# Tuning a nanobody against a bacterial GAF domain

The target, a bacterial GAF domain-containing protein: MKTDFSETLEHIKDLVKSNPNNLHLQVCQVLKEQVYHYDWVGFYRLKDGILELGEYVGKPTDHTRIEVGQGVCGQVAEKKQTIVVQDVSKEDNYIACSLDVQSEIVVPILREGEFIAELDIDSHSPAPFSADDQIFLEEVCALMAPSF

The starting binder, a 125-residue nanobody: EVQLVESGGGLVQPGGSLRLSCAASGFTSSVYAMAWFRQAPGKEREGVSGILVVIDYTYYADSVKGRFTISSDNAKNTVYLQMNSLRPEDTAVYYCARLPALYFTLSPGNEDDYWGKGTLVTVSS

The target site is largely helical, with L9, K13, V16 and K17 on one side and E138, E139, A142, L143 and P146 on the other. Beside them lie the strand residue L110 and a loop carrying E112 and G113. All structures and binding changes here came from computer prediction, not from lab experiments.

Each step changed the template, meaning the best design up to that point, and was compared with it. Changes always refer to the nanobody, numbered sequentially along its chain rather than by an antibody scheme.

## Contacts across the three CDRs

Step 1 was Y103W in CDR3. The tyrosine lay against target L110 and hydrogen-bonded to E138 and the backbone of T82. Computed binding went down sharply, and the change was dropped. The variant had no reliable docked position. Tryptophan is bulkier and lacks the hydroxyl, so it may have fitted poorly among those polar partners.

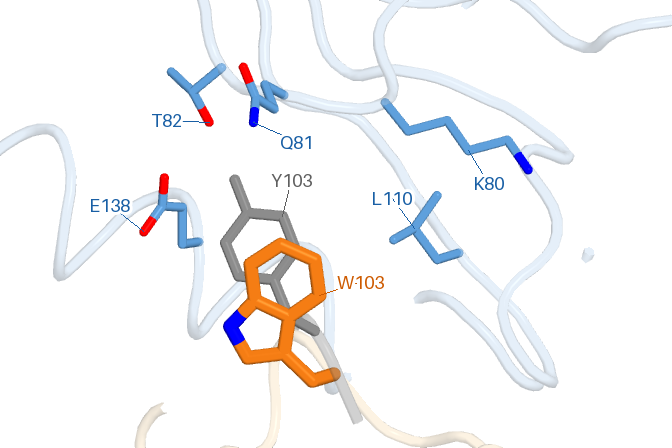
Y103W near target T82, L110 and E138, with the old side chain in gray, the new one in orange and target residues in blue. Only one of the repeated predictions is pictured each time, with dashes for its possible hydrogen bonds; some don't hold up in repeat predictions, and the text doesn't count them.

Step 2 tried S29T in CDR1, where the serine hydrogen-bonded to target E139. The result was a large predicted loss, and the complex could not be modelled with confidence. Threonine keeps the hydroxyl, but its extra methyl and branching may have disturbed the local geometry.

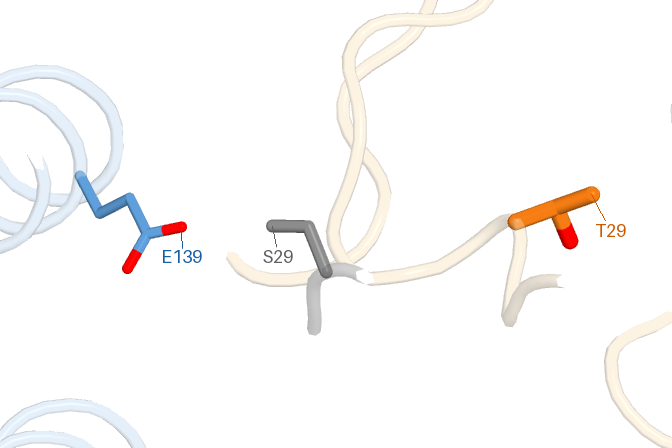
S29T beside target E139, with the variant overlaid on the template's pose.

Step 3 paired V54I in CDR2 with P100S in CDR3. V54 touched target K13 and L143, while P100 had no consistent target contact. Predicted affinity was far lower, with no dependable binding pose. Crowding at 54 or a loosened CDR3 could be responsible, but the pair did not separate the two.

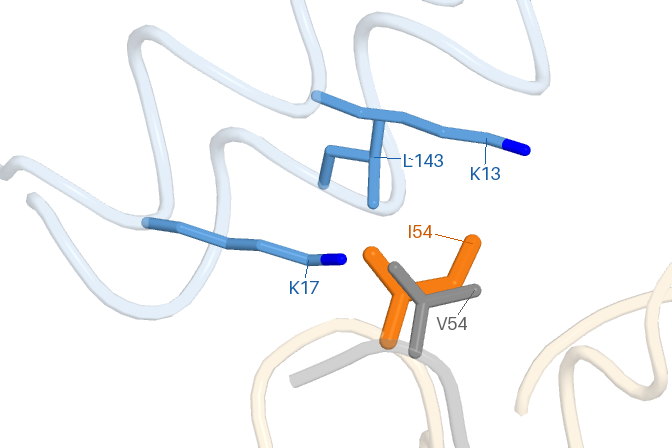
V54I near target K13, K17 and L143, overlaid on the template's pose.

Step 4 made P108Y and N110G in CDR3, at positions where neither original residue held a steady contact with the target. Computed binding went up, and this became the template. The new residues also made no lasting contact, but binder T105 now rested against target E112. Removing a proline and adding a glycine may have let the loop settle differently, though neither can be credited alone.

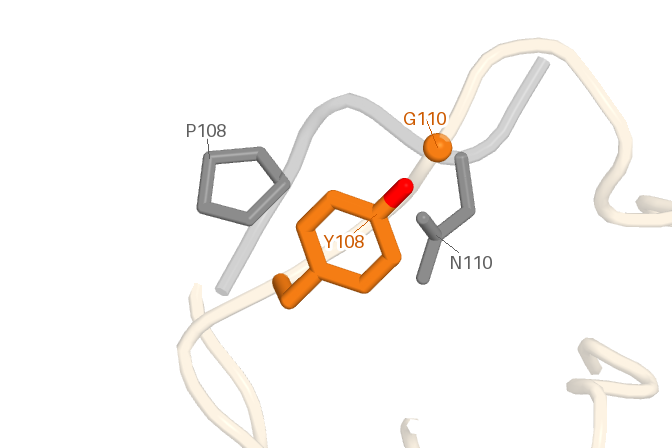
P108Y and N110G, with no target residue close enough to show.

Step 5 combined S30N in CDR1 with I55V, Y57T and Y59F in CDR2. S30 hydrogen-bonded to target K13, I55 and Y57 both leaned on P146, and Y59 touched E112. Predicted affinity fell steeply, so the template stayed. No convincing pose emerged. Shrinking both side chains next to P146 plausibly cost hydrophobic contact, although any of the four changes could have contributed.

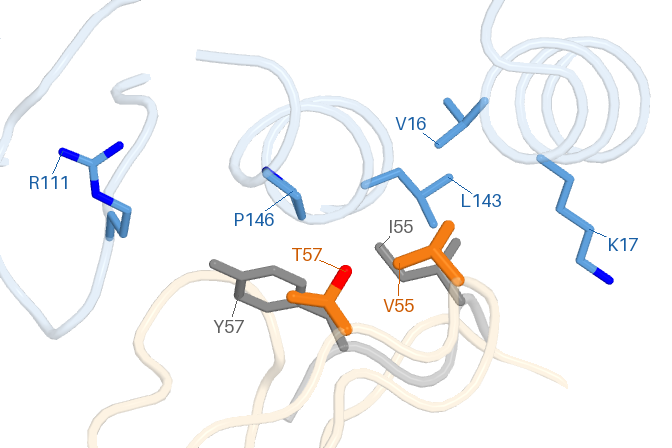
I55V and Y57T near target V16, K17, L143 and P146.

Step 6 introduced V54S in CDR2 along with L99Q, T105S and E111P in CDR3. V54 sat against target K13 and L143, T105 touched E112, and the other two had no regular partner. The set gave a predicted gain, and all four changes were carried forward.

S54 kept the K13 contact but not L143, and S105 added a hydrogen bond to E112. Q99 and P111 made no steady contact. Binder I55 traded P146 for V16 and K17, while Y59 left E112. The new hydrogen bond and the repositioned CDR2 were both plausible contributors, but this step could not rank them.

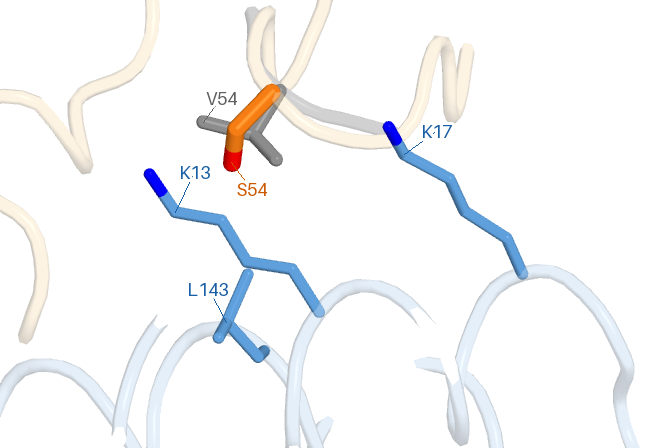
V54S with target K13, K17 and L143.

## CDR3 and the acidic residues

Step 7 was L106G. The leucine's backbone hydrogen-bonded to target E112. Computed binding dropped a long way, and the variant could not be placed confidently. Glycine can make the same backbone bond in principle, so the leucine side chain probably helped hold the loop in a shape that presented it.

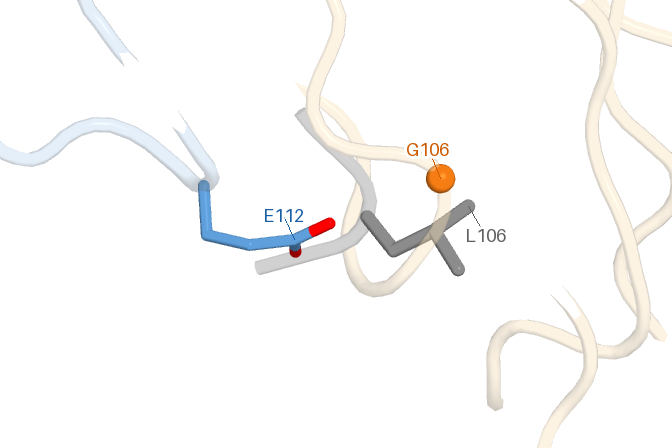
L106G next to target E112.

Step 8 tested A101V, replacing an alanine that nestled against target E139. A large predicted loss followed. The valine touched A142 instead of E139, suggesting that there was room for a methyl group against this helix but that a branched side chain forced a shift.

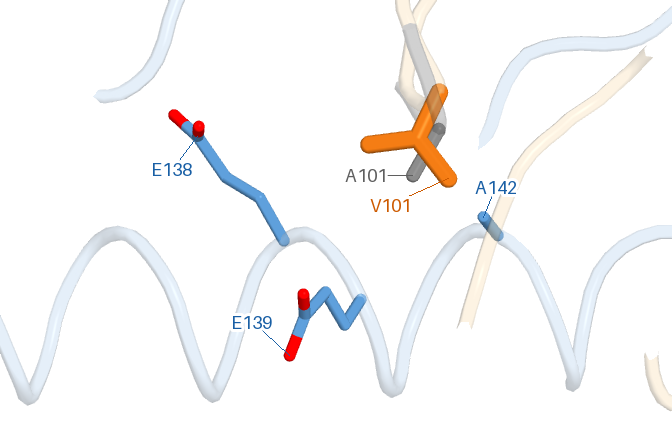
A101V facing target E138, E139 and A142.

## The K13 helix and the supporting loop

Step 9 put leucine at two positions, S30L and I55L. S30 hydrogen-bonded to target K13, and I55 contacted V16, K17 and L143. Predicted affinity was much lower, and neither change was kept. L55 retained the same partners, whereas L30 gave up the hydrogen bond and lay against L9. Binder S54 also lost touch with K13. Weakened contact with that lysine is a reasonable explanation, though the altered shape at 55 may also have mattered.

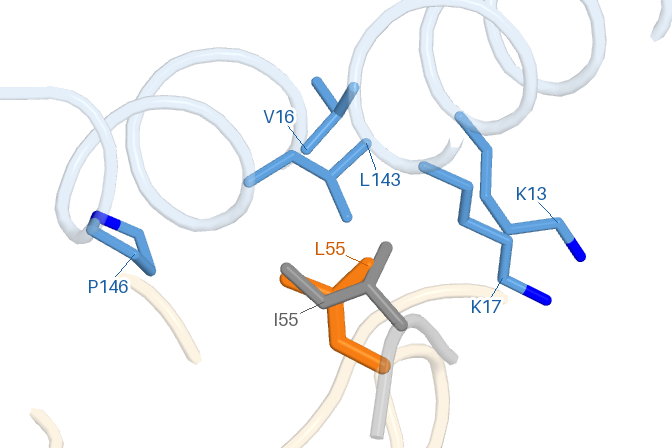
I55L among target K13, V16, K17, L143 and P146.

Step 10 was G109P, at a CDR3 glycine with no stable target contact. Computed binding rose, making this the new template. The proline had no steady contact either, but its neighbor Y108 now reached target E112. Proline restricts the backbone, so it may have stiffened the loop in a useful shape.

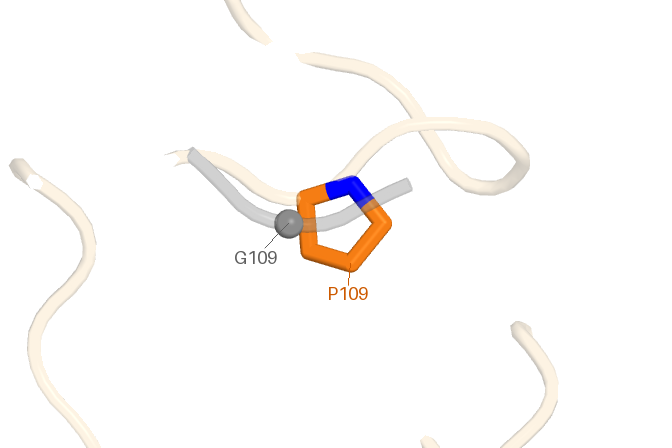
G109P, with no target residue near enough to be drawn.

## Side chains along the helices and target L110

Step 11 combined S30A with Y103R. S30 still hydrogen-bonded to target K13, while Y103 lay on L110 and, in this template, hydrogen-bonded to the backbone of K80. The pair produced a predicted loss and was set aside. A30 only grazed L9, K13 and E139, and R103 scarcely reached L110. Both positions lost a hydrogen bond, so either could have been responsible.

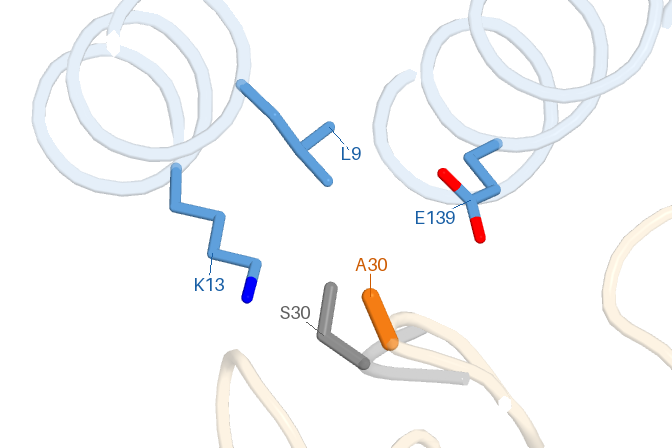
S30A near target L9, K13 and E139.

Step 12 made A101N and L102M in CDR3. A101 touched target E139, and L102 rested on target P108 and E138. Computed binding went down heavily, leaving no trustworthy pose. Asparagine, like valine, may have been too large for position 101, but methionine's share of the effect was unknown.

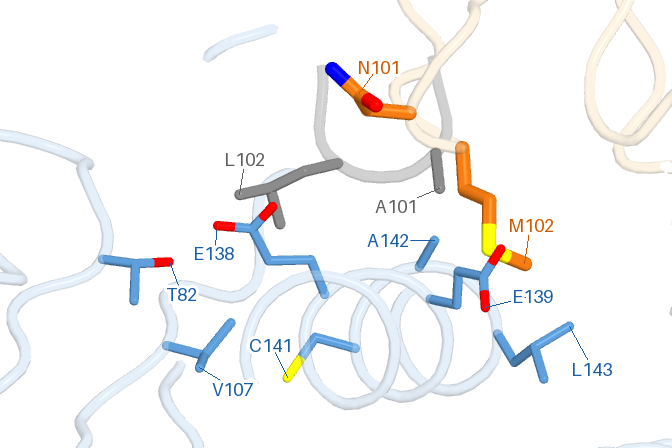
A101N and L102M near target E138, E139, C141 and A142, overlaid on the template's pose.

Step 13 was S54V, restoring the original residue where serine touched target K13. Predicted affinity was lower, so serine stayed. Valine contacted K13 and regained L143, yet the extra hydrophobic contact did not pay off. This single change showed that serine was favored in this template, perhaps because a small polar side chain let CDR2 sit more comfortably beside the lysines.

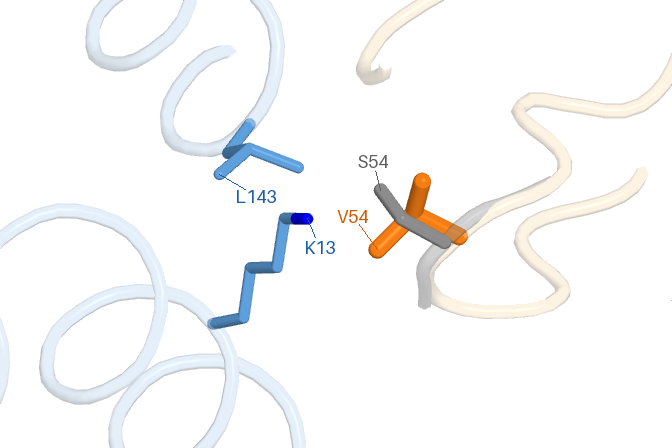
S54V beside target K13 and L143.

Step 14 tried L102Y, where the leucine contacted target P108 and E138. This brought a predicted gain and was adopted into the template. Y102 kept only the E138 contact. Binder Y103 picked up target G113 and lost its hydrogen bond to K80, and binder Y108 left E112. These contacts did not clearly explain the gain, though the aromatic ring may have seated the loop better.

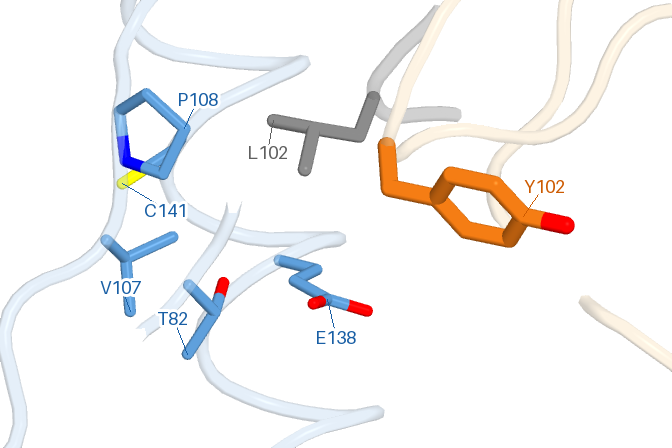
L102Y near target T82, P108, E138 and C141.

Step 15 paired S54E with Y103M. S54 touched target K13 and hydrogen-bonded to K17 through its backbone, while Y103 lay against L110 and G113. Computed binding went down, and the template was retained.

E54 formed salt bridges with K13 and K17 and touched L143, but it also came close to the like-charged target E10. M103 held no steady contact, and binder S107 lost a hydrogen bond to E112. Charge repulsion, loss of the aromatic ring, or both may have outweighed the salt bridges.

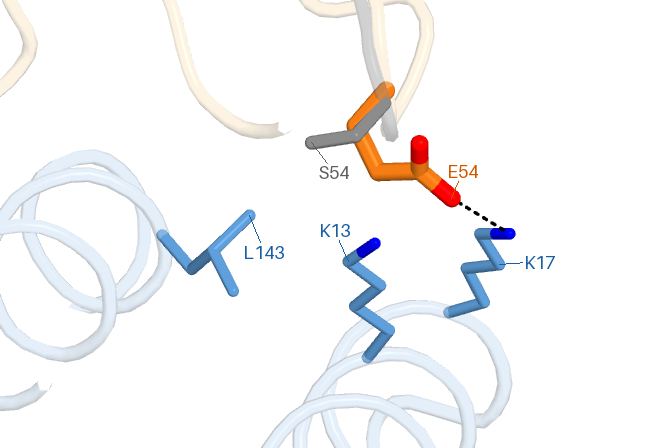
S54E with target K13, K17 and L143.

## What this target wants from a binder

The best design overall came from step 14: EVQLVESGGGLVQPGGSLRLSCAASGFTSSVYAMAWFRQAPGKEREGVSGILVSIDYTYYADSVKGRFTISSDNAKNTVYLQMNSLRPEDTAVYYCARQPAYYFSLSYPGPDDYWGKGTLVTVSS

It carried V54S, L99Q, L102Y, T105S, P108Y, G109P, N110G and E111P. Its predicted affinity was far higher than the starting design's, and its interface was modelled with confidence.

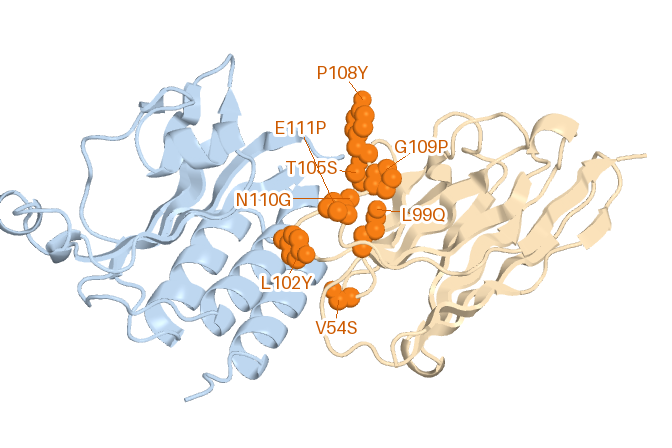
The final complex, with the target in pale blue, the binder in pale orange and side chains that differ from the start as orange spheres.

The predictions favored hydrophobic coverage of the helices. Binder V31, L52 and I55 gathered around target L143, with V31 also reaching L9 and I55 reaching V16. Y57 covered P146, and F104 covered A142. Beside target K13 and K17, a small serine at 54 was preferred to valine.

In CDR3, the predictions favored a small alanine at 101 against target E139, tyrosine at 102 against E138, and tyrosine at 103 over L110 and G113. Target E112 was held by hydrogen bonds from binder S105, L106 and S107, using both side chains and backbone. Proline at 109 was preferred to glycine, probably for loop shape.

The single changes to avoid, according to the predictions, were threonine at 29, valine at 54 or 101, tryptophan at 103 and glycine at 106. Every variant that replaced S30 or I55, or put a nonaromatic residue at 103, also had lower predicted affinity, but those changes always came with others, so the case against them is weaker.